The target is the quinol monooxygenase YgiN from Actinomycetes: MYARHTFATGDPAMLDDAVTATRVQGHELLSGQPGFAGMSVFVDAALGKLLIGSFWDTEESCRASDETVREQRAKLLLPFAATLGREIFEVALAHQIREPGPGSAMRRLVIEFDPAETDARIEAFRAVIPSLDAIPGFCRSTLFIDRARGRAVVGSIYTDRAAMEAARAATAGVRERAGQHAGHAMAVRSLEEFDTVFYGAPSA

The starting design is a 76-residue minibinder: MKIKVSFKVEGEDYVVIRYRGAANIHYAENISTPVLSSSFISPDDLKRMINTEDLDELRELAEDAVRVFLKNYIRQ

In silico complex, binder last:
């Protein structure tokens, strides 16, 4: 299982139109590509941010679809976007105890590490994953990995934004324990928080 | 029109990009990936970032947001 994270920043006044275009025209474009396994759409409305997570059965289907749709994706988001980027990841782990619903919220944490430590980082996440179940409102956590760059994304979904915000202290403790388990602290590069506007990721 | 203001905090290079009604902070080396969410910028500060005609004020507000992020989340 592979994923592509497509991310844009743009005009907040155009964000709703960009979401609609993504859910209708974007979904039609992606679902027509071989290996498509689902997609989700997230926003940070105050900052005019859009994140699209698409899932693919293989690395080849993920990379081929990216090449096939690149120009149409850029054209679709052009009225909205000031910046547009994407990254491709292996889906290393997915853990779900509750289906994300309307009004759910997502925290996207980006970390970097020595690529040689990739397996140790995956095992550190696996070791702390059961402790997530005790966090009120926790739904799902997914570990995305770029082995060549030593880069990971942890995407964690909560029943709502209030639950996500209340979880910040508990998740900081989980992150500290994961660093101790792997023998090195994790280098946090970004932390972003979103509202879910469409959820269609494959079941865990 | 995009407004881009470069700045440095603790040895790392950033850019704040203002476009229409939004202001986002990116790493200067990889402007495709924003660094922060609205959670690190007070609503009043965000409103000032979006509306200020003083690019030094825009830079200072962005620097403060990065310092909050680094203090609370970047530590290993």
């Amino acid at each position: 299982m592979y994923a592509r994270h497509t991310f844009a920043t743009g005009d907040p006044a155009m964000l709703d139109d960009a979401v609609t275009a993504t859910r209708v025209q974007g979904h039609e474009l992606l679902s027509g590509q071989p290996g498509f396994a689902g997609m989700s759409v997230f926003v940070d409305a105050a900052l005019g941010k859009l994140l699209i997570g698409s899932f693919w059965d293989t690395e080849e289907s993920c990379r081929a679809s990216d090449e096939t749709v690149r120009e149409q994706r850029a054209k679709l988001l052009l009225p909205f976007a000031a910046t547009l980027g994407r990254e491709i990841f292996e889906v290393a782990l997915a853990h779900q105890i509750r289906e994300p619903g309307p009004g759910s919220a997502m925290r996207r944490l980006v970390i970097e590490f020595d690529p040689a430590e990739t397996d140790a980082r995956i095992e550190a996440f696996r070791a702390v994953i059961p402790s997530l179940d005790a966090i009120p409102g926790f739904c799902r956590s997914t570990l995305f990995i770029d082995r060549a760059r030593g880069r990971a994304v942890v995407g964690s979904i909560y029943t709502d934004r209030a639950a996500m915000e209340a979880a910040r202290a508990a998740t900081a403790g989980v992150r500290e324990r994961a660093g101790q388990h792997a023998g090195h602290a994790m280098a946090v590069r970004s932390l972003e928080e979103f509202d879910t506007v469409f959820y269609g990721a494959p079941s865990a | 029109m995009k407004i881009k203001v470069s700045f440095k905090v603790e040895g790392e290079d950033y850019v704040v990009i203002r476009y229409r009604g939004a202001a986002n902070i990116h790493y200067a080396e990889n402007i495709s990936t924003p660094v922060l969410s609205s959670s690190f910028i007070s609503p009043d500060d965000l409103k000032r970032m979006i509306n200020t005609e003083d690019l030094d004020e825009l830079r200072e507000l962005a620097e403060d947001a990065v310092r909050v992020f680094l203090k609370n989340y970047i530590r290993q």

The site on the target spans strands carrying T9, D44, K49 and R189 to E193, with helical residues such as L47 and R168 alongside. Every structure and outcome here is a computed prediction, untested by experiment. Each mutant is compared with the current lead, initially the starting design, and every replacement is in the binder.

Would F to L at position 40 be preferred for engaging the target?

Result: No, predicted binding is about equal, so the starting design stays. The smaller leucine loses this loop position's contact with target L191, while binder E29 gains a salt bridge to target R189. The phenylalanine's packing seems dispensable.

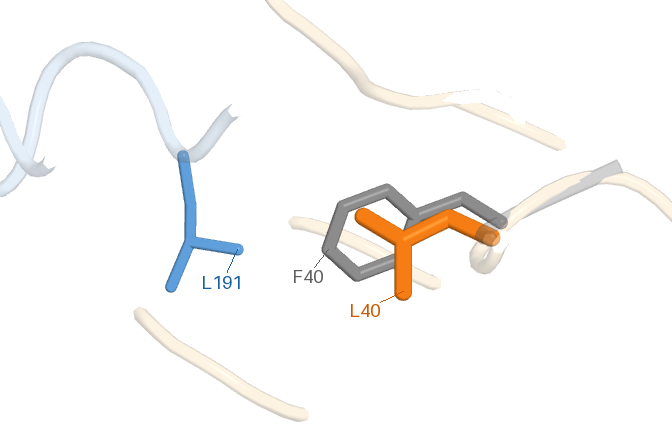
F to L at position 40 near target L191, with the old side chain gray, the new one orange and target residues blue. These views use one predicted model apiece and draw its polar contacts as dashes; some don't hold up in repeat predictions, and the text doesn't count them.

Do S to T at position 32 and L to M at position 36 weaken or strengthen the modelled grip?

Result: They strengthen it, and this mutant becomes the current lead. In the binder's loop, T32 only grazes target F7, and M36 keeps the backbone hydrogen bond to target K49. Binder S37 gains hydrogen bonds to target D44, K49 and E193, though binder S39 loses its bond to target R168. A better-seated loop may explain the gain, but neither replacement can be credited alone.

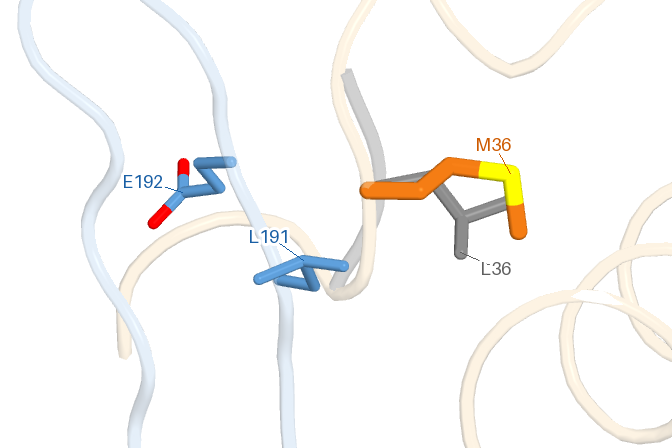
L to M at position 36, with target L191 and E192.

Do E to D at position 12 and F to M at position 69 raise, lower or preserve predicted binding?

Result: They lower it. The shorter aspartate, on the binder's second strand, loses the salt bridge to target R189. Helical M69 keeps contact with target L191 and adds S190, but binder Y19 slips off target G10 and D11. Either replacement could be responsible.

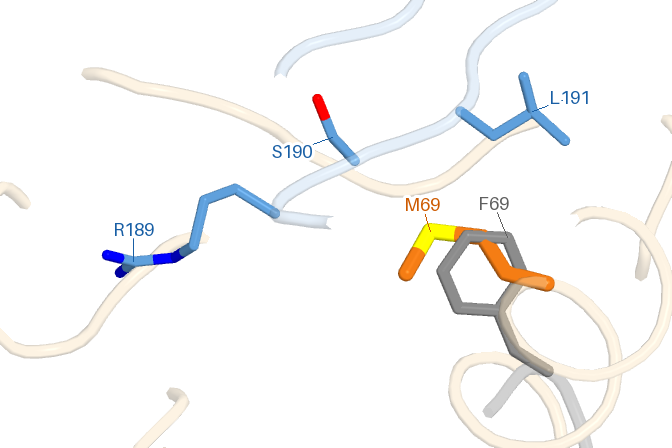
F to M at position 69, with target R189, S190 and L191.

Consider G to L at position 21 with Y to Q at position 27. What happens to predicted binding?

Result: It drops sharply, and no reliable binding arrangement emerges. Binder G21 sat in a loop skimming target D11 and P12, where leucine may not fit. Binder Y27, on the third strand, lay against target R189 and hydrogen-bonded to its backbone, a role glutamine may fill poorly.

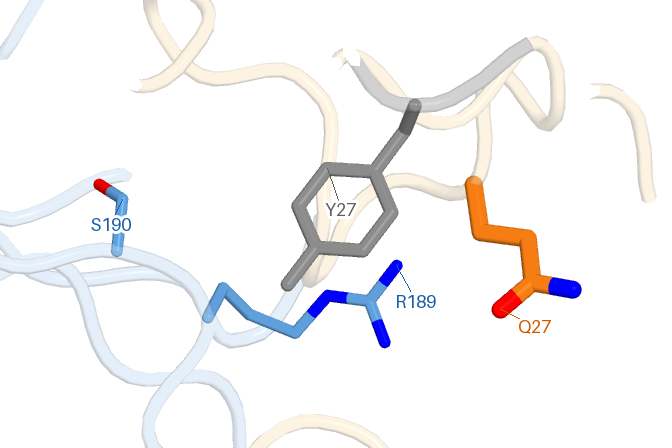
Y to Q at position 27, overlaid on the earlier design's pose, with target R189 and S190.

What is the expected affinity change for Y to F at position 19 with A to V at position 22?

Result: A large decrease, with the binder's placement left uncertain. Binder Y19 rested against target G10, D11 and A82, and binder A22 against target P12 and L47. Losing the hydroxyl or crowding a branched valine into the strand could each disturb this close fit.

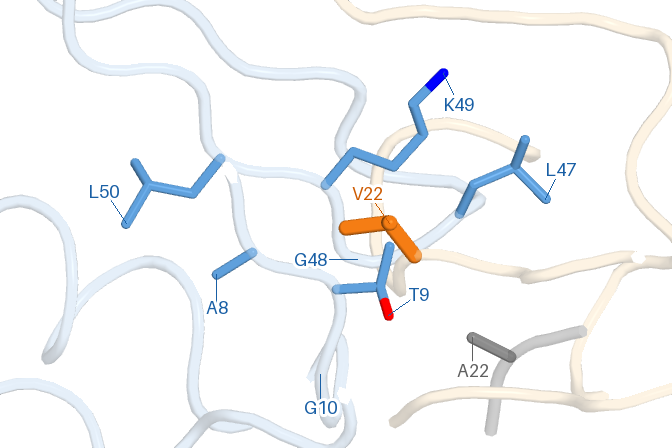
A to V at position 22, overlaid on the earlier design's pose, with target A8 to G10 and L47 to L50.

Would Y to S at position 27 with V to I at position 35 be preferred over the current lead?

Result: No, the current lead is predicted to bind better. Binder I35 keeps the backbone pairing with target L191 and adds contact with S190. Binder S27, probably too short, loses both the packing and the hydrogen bond at target R189, a plausible source of the decline.

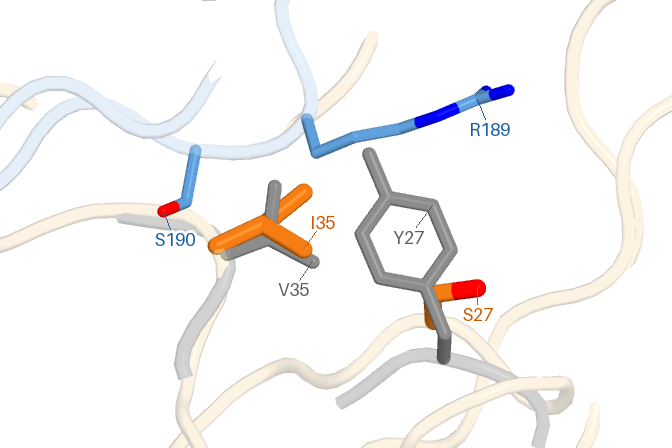
V to I at position 35 and Y to S at position 27, with target R189 and S190.

Do H to T at position 26 and S to Y at position 38 loosen or tighten the computed grip?

Result: They loosen it greatly. Binder H26 had only brushed the target, whereas S38 hydrogen-bonded to target D44 through both backbone and side chain. Bulky Y38 leans on target A46 and L47 and gives up those bonds, making it the likelier culprit.

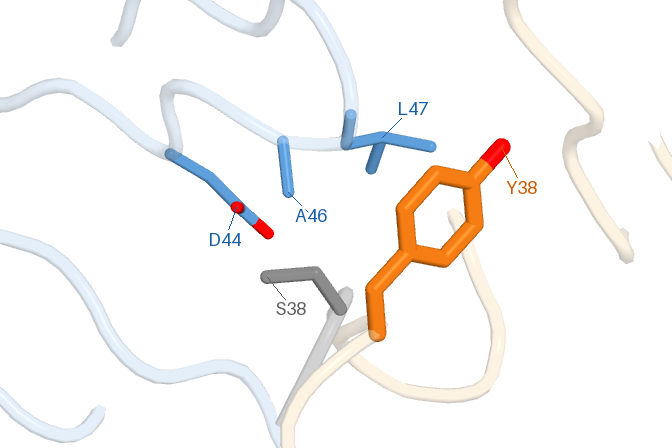
S to Y at position 38, with target D44, A46 and L47.

Do Y to W at position 73 and I to T at position 74 raise, lower or preserve modelled binding?

Result: They roughly preserve it, and the lead stays. On the binder's second helix, the larger W73 settles against target R168 and L191, and T74 keeps contact with target V188. Binder S37 loses its bonds to target D44 and K49, perhaps cancelling any benefit.

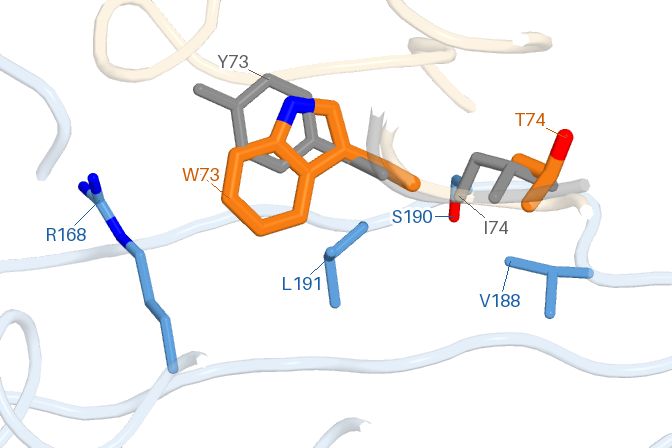
Y to W at position 73 and I to T at position 74, with target R168, V188, S190 and L191.

Consider F to H at position 40. How does predicted binding respond?

Result: It rises, and H40 is carried forward. In the current lead, F40 touched target L191 and E193; histidine keeps only E193. Binder Y73 and I74 gain packing against target R168 and L191, respectively. A polar ring may suit the acidic neighbor better than a greasy one.

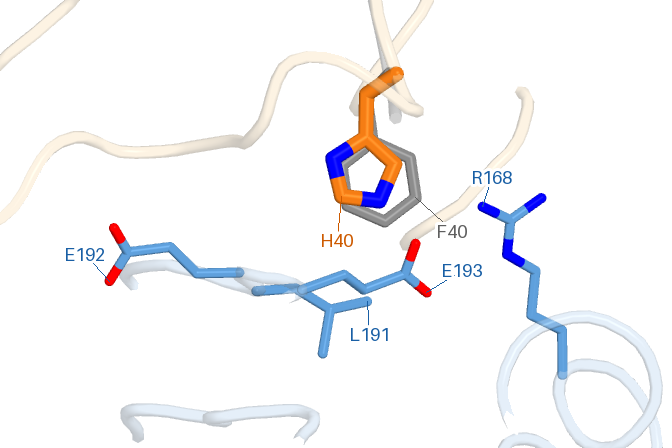
F to H at position 40, with target R168 and L191 to E193.

What affinity change is expected from N to D at position 30 with P to K at position 43?

Result: A decrease. Binder D30, in a loop, gains a salt bridge to target R151, while position 43 has no lasting target contact either way. The contacts don't explain the loss, though removing proline might unsettle the binder's first helix.

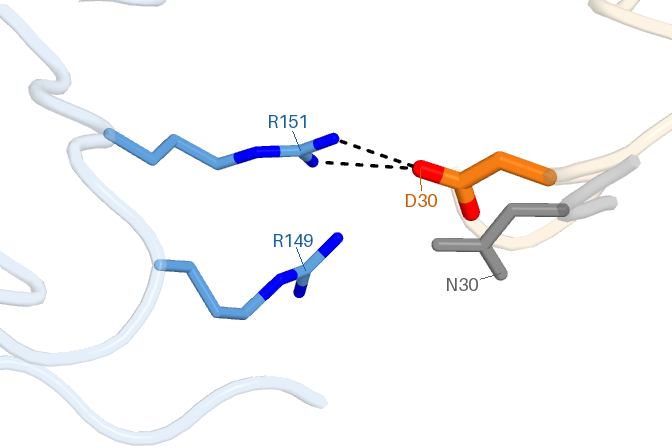
N to D at position 30, with target R149 and R151.

Would Y to W at position 73 on its own be preferred over the current lead?

Result: No, the lead binds better in the prediction. Tryptophan keeps contact with target R168 but loses the backbone hydrogen bond to target R175, and binder S37 and H40 stop packing against target E193. The earlier, neutral tryptophan mutant had F40 and T74, so the ring's effect probably depends on its surroundings.

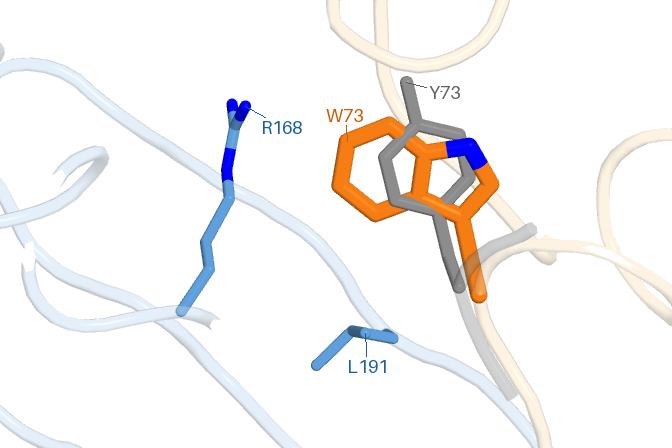
Y to W at position 73, with target R168 and L191.

Do L to I at position 46 and F to M at position 69 weaken or strengthen the predicted grip?

Result: They weaken it greatly, and the binder shifts on the target. Helical I46 still touches target L47, and M69 meets target S190 and L191, but binder Y19 leaves target G10 and D11. Both M69 mutants lose those contacts, casting suspicion on methionine without isolating it.

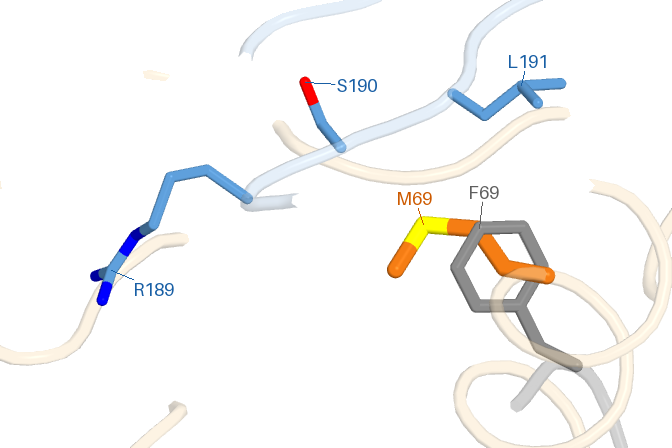
F to M at position 69, with target R189, S190 and L191.

Does S to D at position 39 raise, lower or preserve computed binding?

Result: It lowers it steeply. This loop serine hydrogen-bonded to target E193. Aspartate forms salt bridges with target R161 and R168 but also brings its negative charge close to target E165 and E193. Repulsion probably outweighs attraction, and binder T33 and H40 lose contacts too.

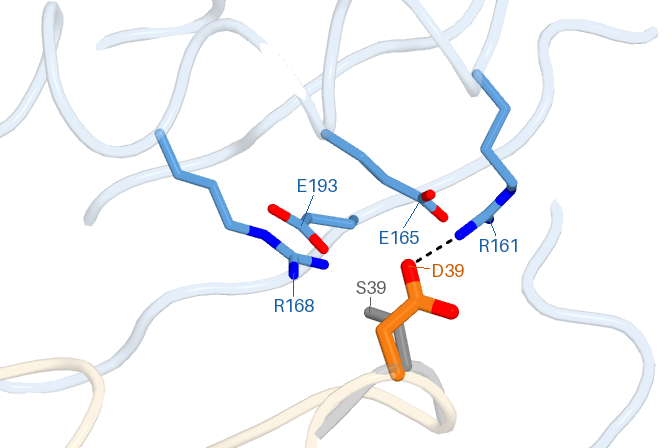
S to D at position 39, with target R161, E165, R168 and E193.

Consider E to A at position 12 with Y to H at position 27. Where does predicted binding go?

Result: Up, and both replacements join the current lead. Binder H27 retains tyrosine's packing against target R189 and the hydrogen bond to its backbone. Binder A12 gives up the salt bridge to that arginine, but binder E29 takes it over. E12 thus looks dispensable, although the gain belongs to the pair.

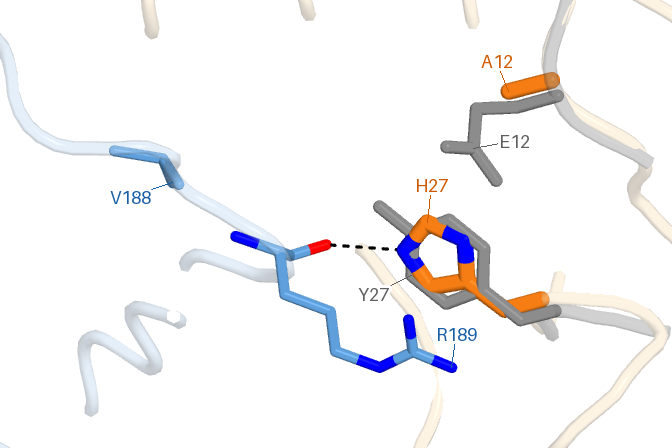
Y to H at position 27 and E to A at position 12, with target V188 and R189.

What is the expected affinity change for A to G at position 23?

Result: A large decrease, with no dependable placement on the target. Binder A23 only skims target L47, so lost contact explains little. Flexible glycine may destabilize the third strand, which presents binder A22 and N24 to the target.

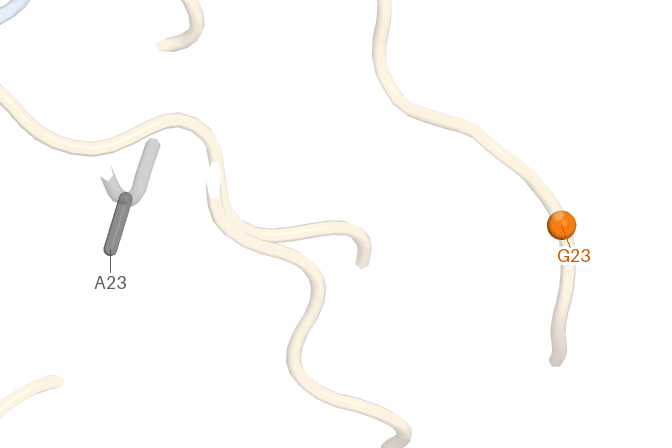
A to G at position 23, overlaid on the earlier design's pose.

Would H to Q at position 40 be preferred for engaging the target?

Result: No, the current lead is predicted to bind far better. Glutamine trades contact with target E193 for a hydrogen bond to the backbone of target L191, and binder S37 loses its bonds to target D44 and K49. Polarity alone seems insufficient here, and histidine's shape may help seat the loop.

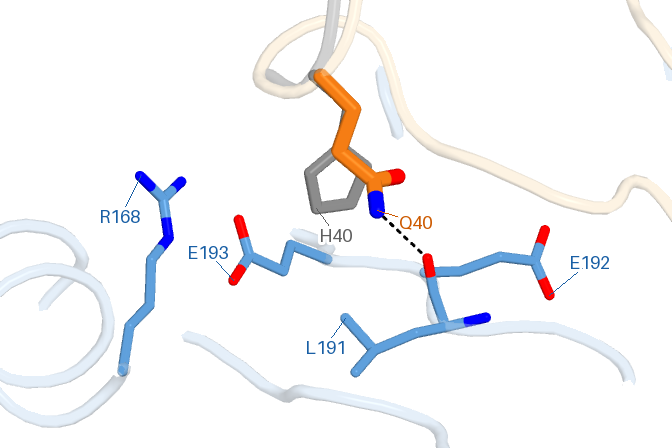
H to Q at position 40, with target R168 and L191 to E193.

The best design overall carries A12, H27, T32, M36 and H40. It is predicted to bind far better than the starting design, with a confidently modelled interface: MKIKVSFKVEGADYVVIRYRGAANIHHAENITTPVMSSSHISPDDLKRMINTEDLDELRELAEDAVRVFLKNYIRQ

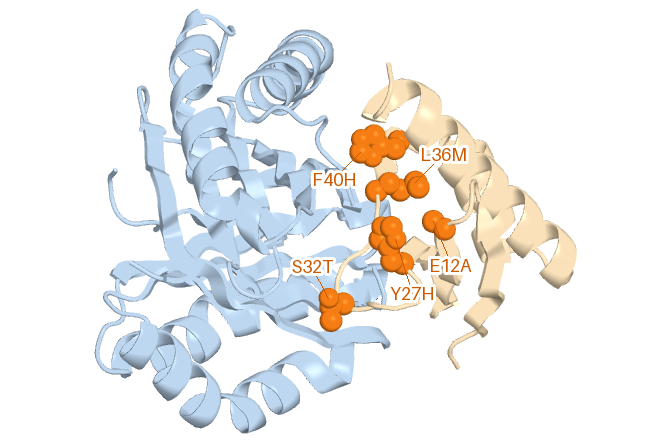
The final complex, with the target pale blue, the binder pale orange and the changed side chains as orange spheres.

For this target, the predictions favor a binder loop rich in hydrogen bonds. The backbones of binder V35 and M36 engage target L191 and K49, small polar serines at 37 to 39 serve target D44, K49 and E193, and histidine is the best residue tried at 40. Target R189 appears to want a ring that can hydrogen-bond at binder position 27, plus an acidic partner such as binder E29. Binder Y19 and a small A22 cover the patch around target G10 to P12, while binder F69, Y73 and I74 supply packing at target L191, R168 and V188.

The predictions argue against aspartate at binder position 39, glutamine at 40, glycine at 23 and tryptophan alone at 73. Bulk at 21, 22 or 38 and methionine at 69 are also suspect, though each was tried only alongside another replacement.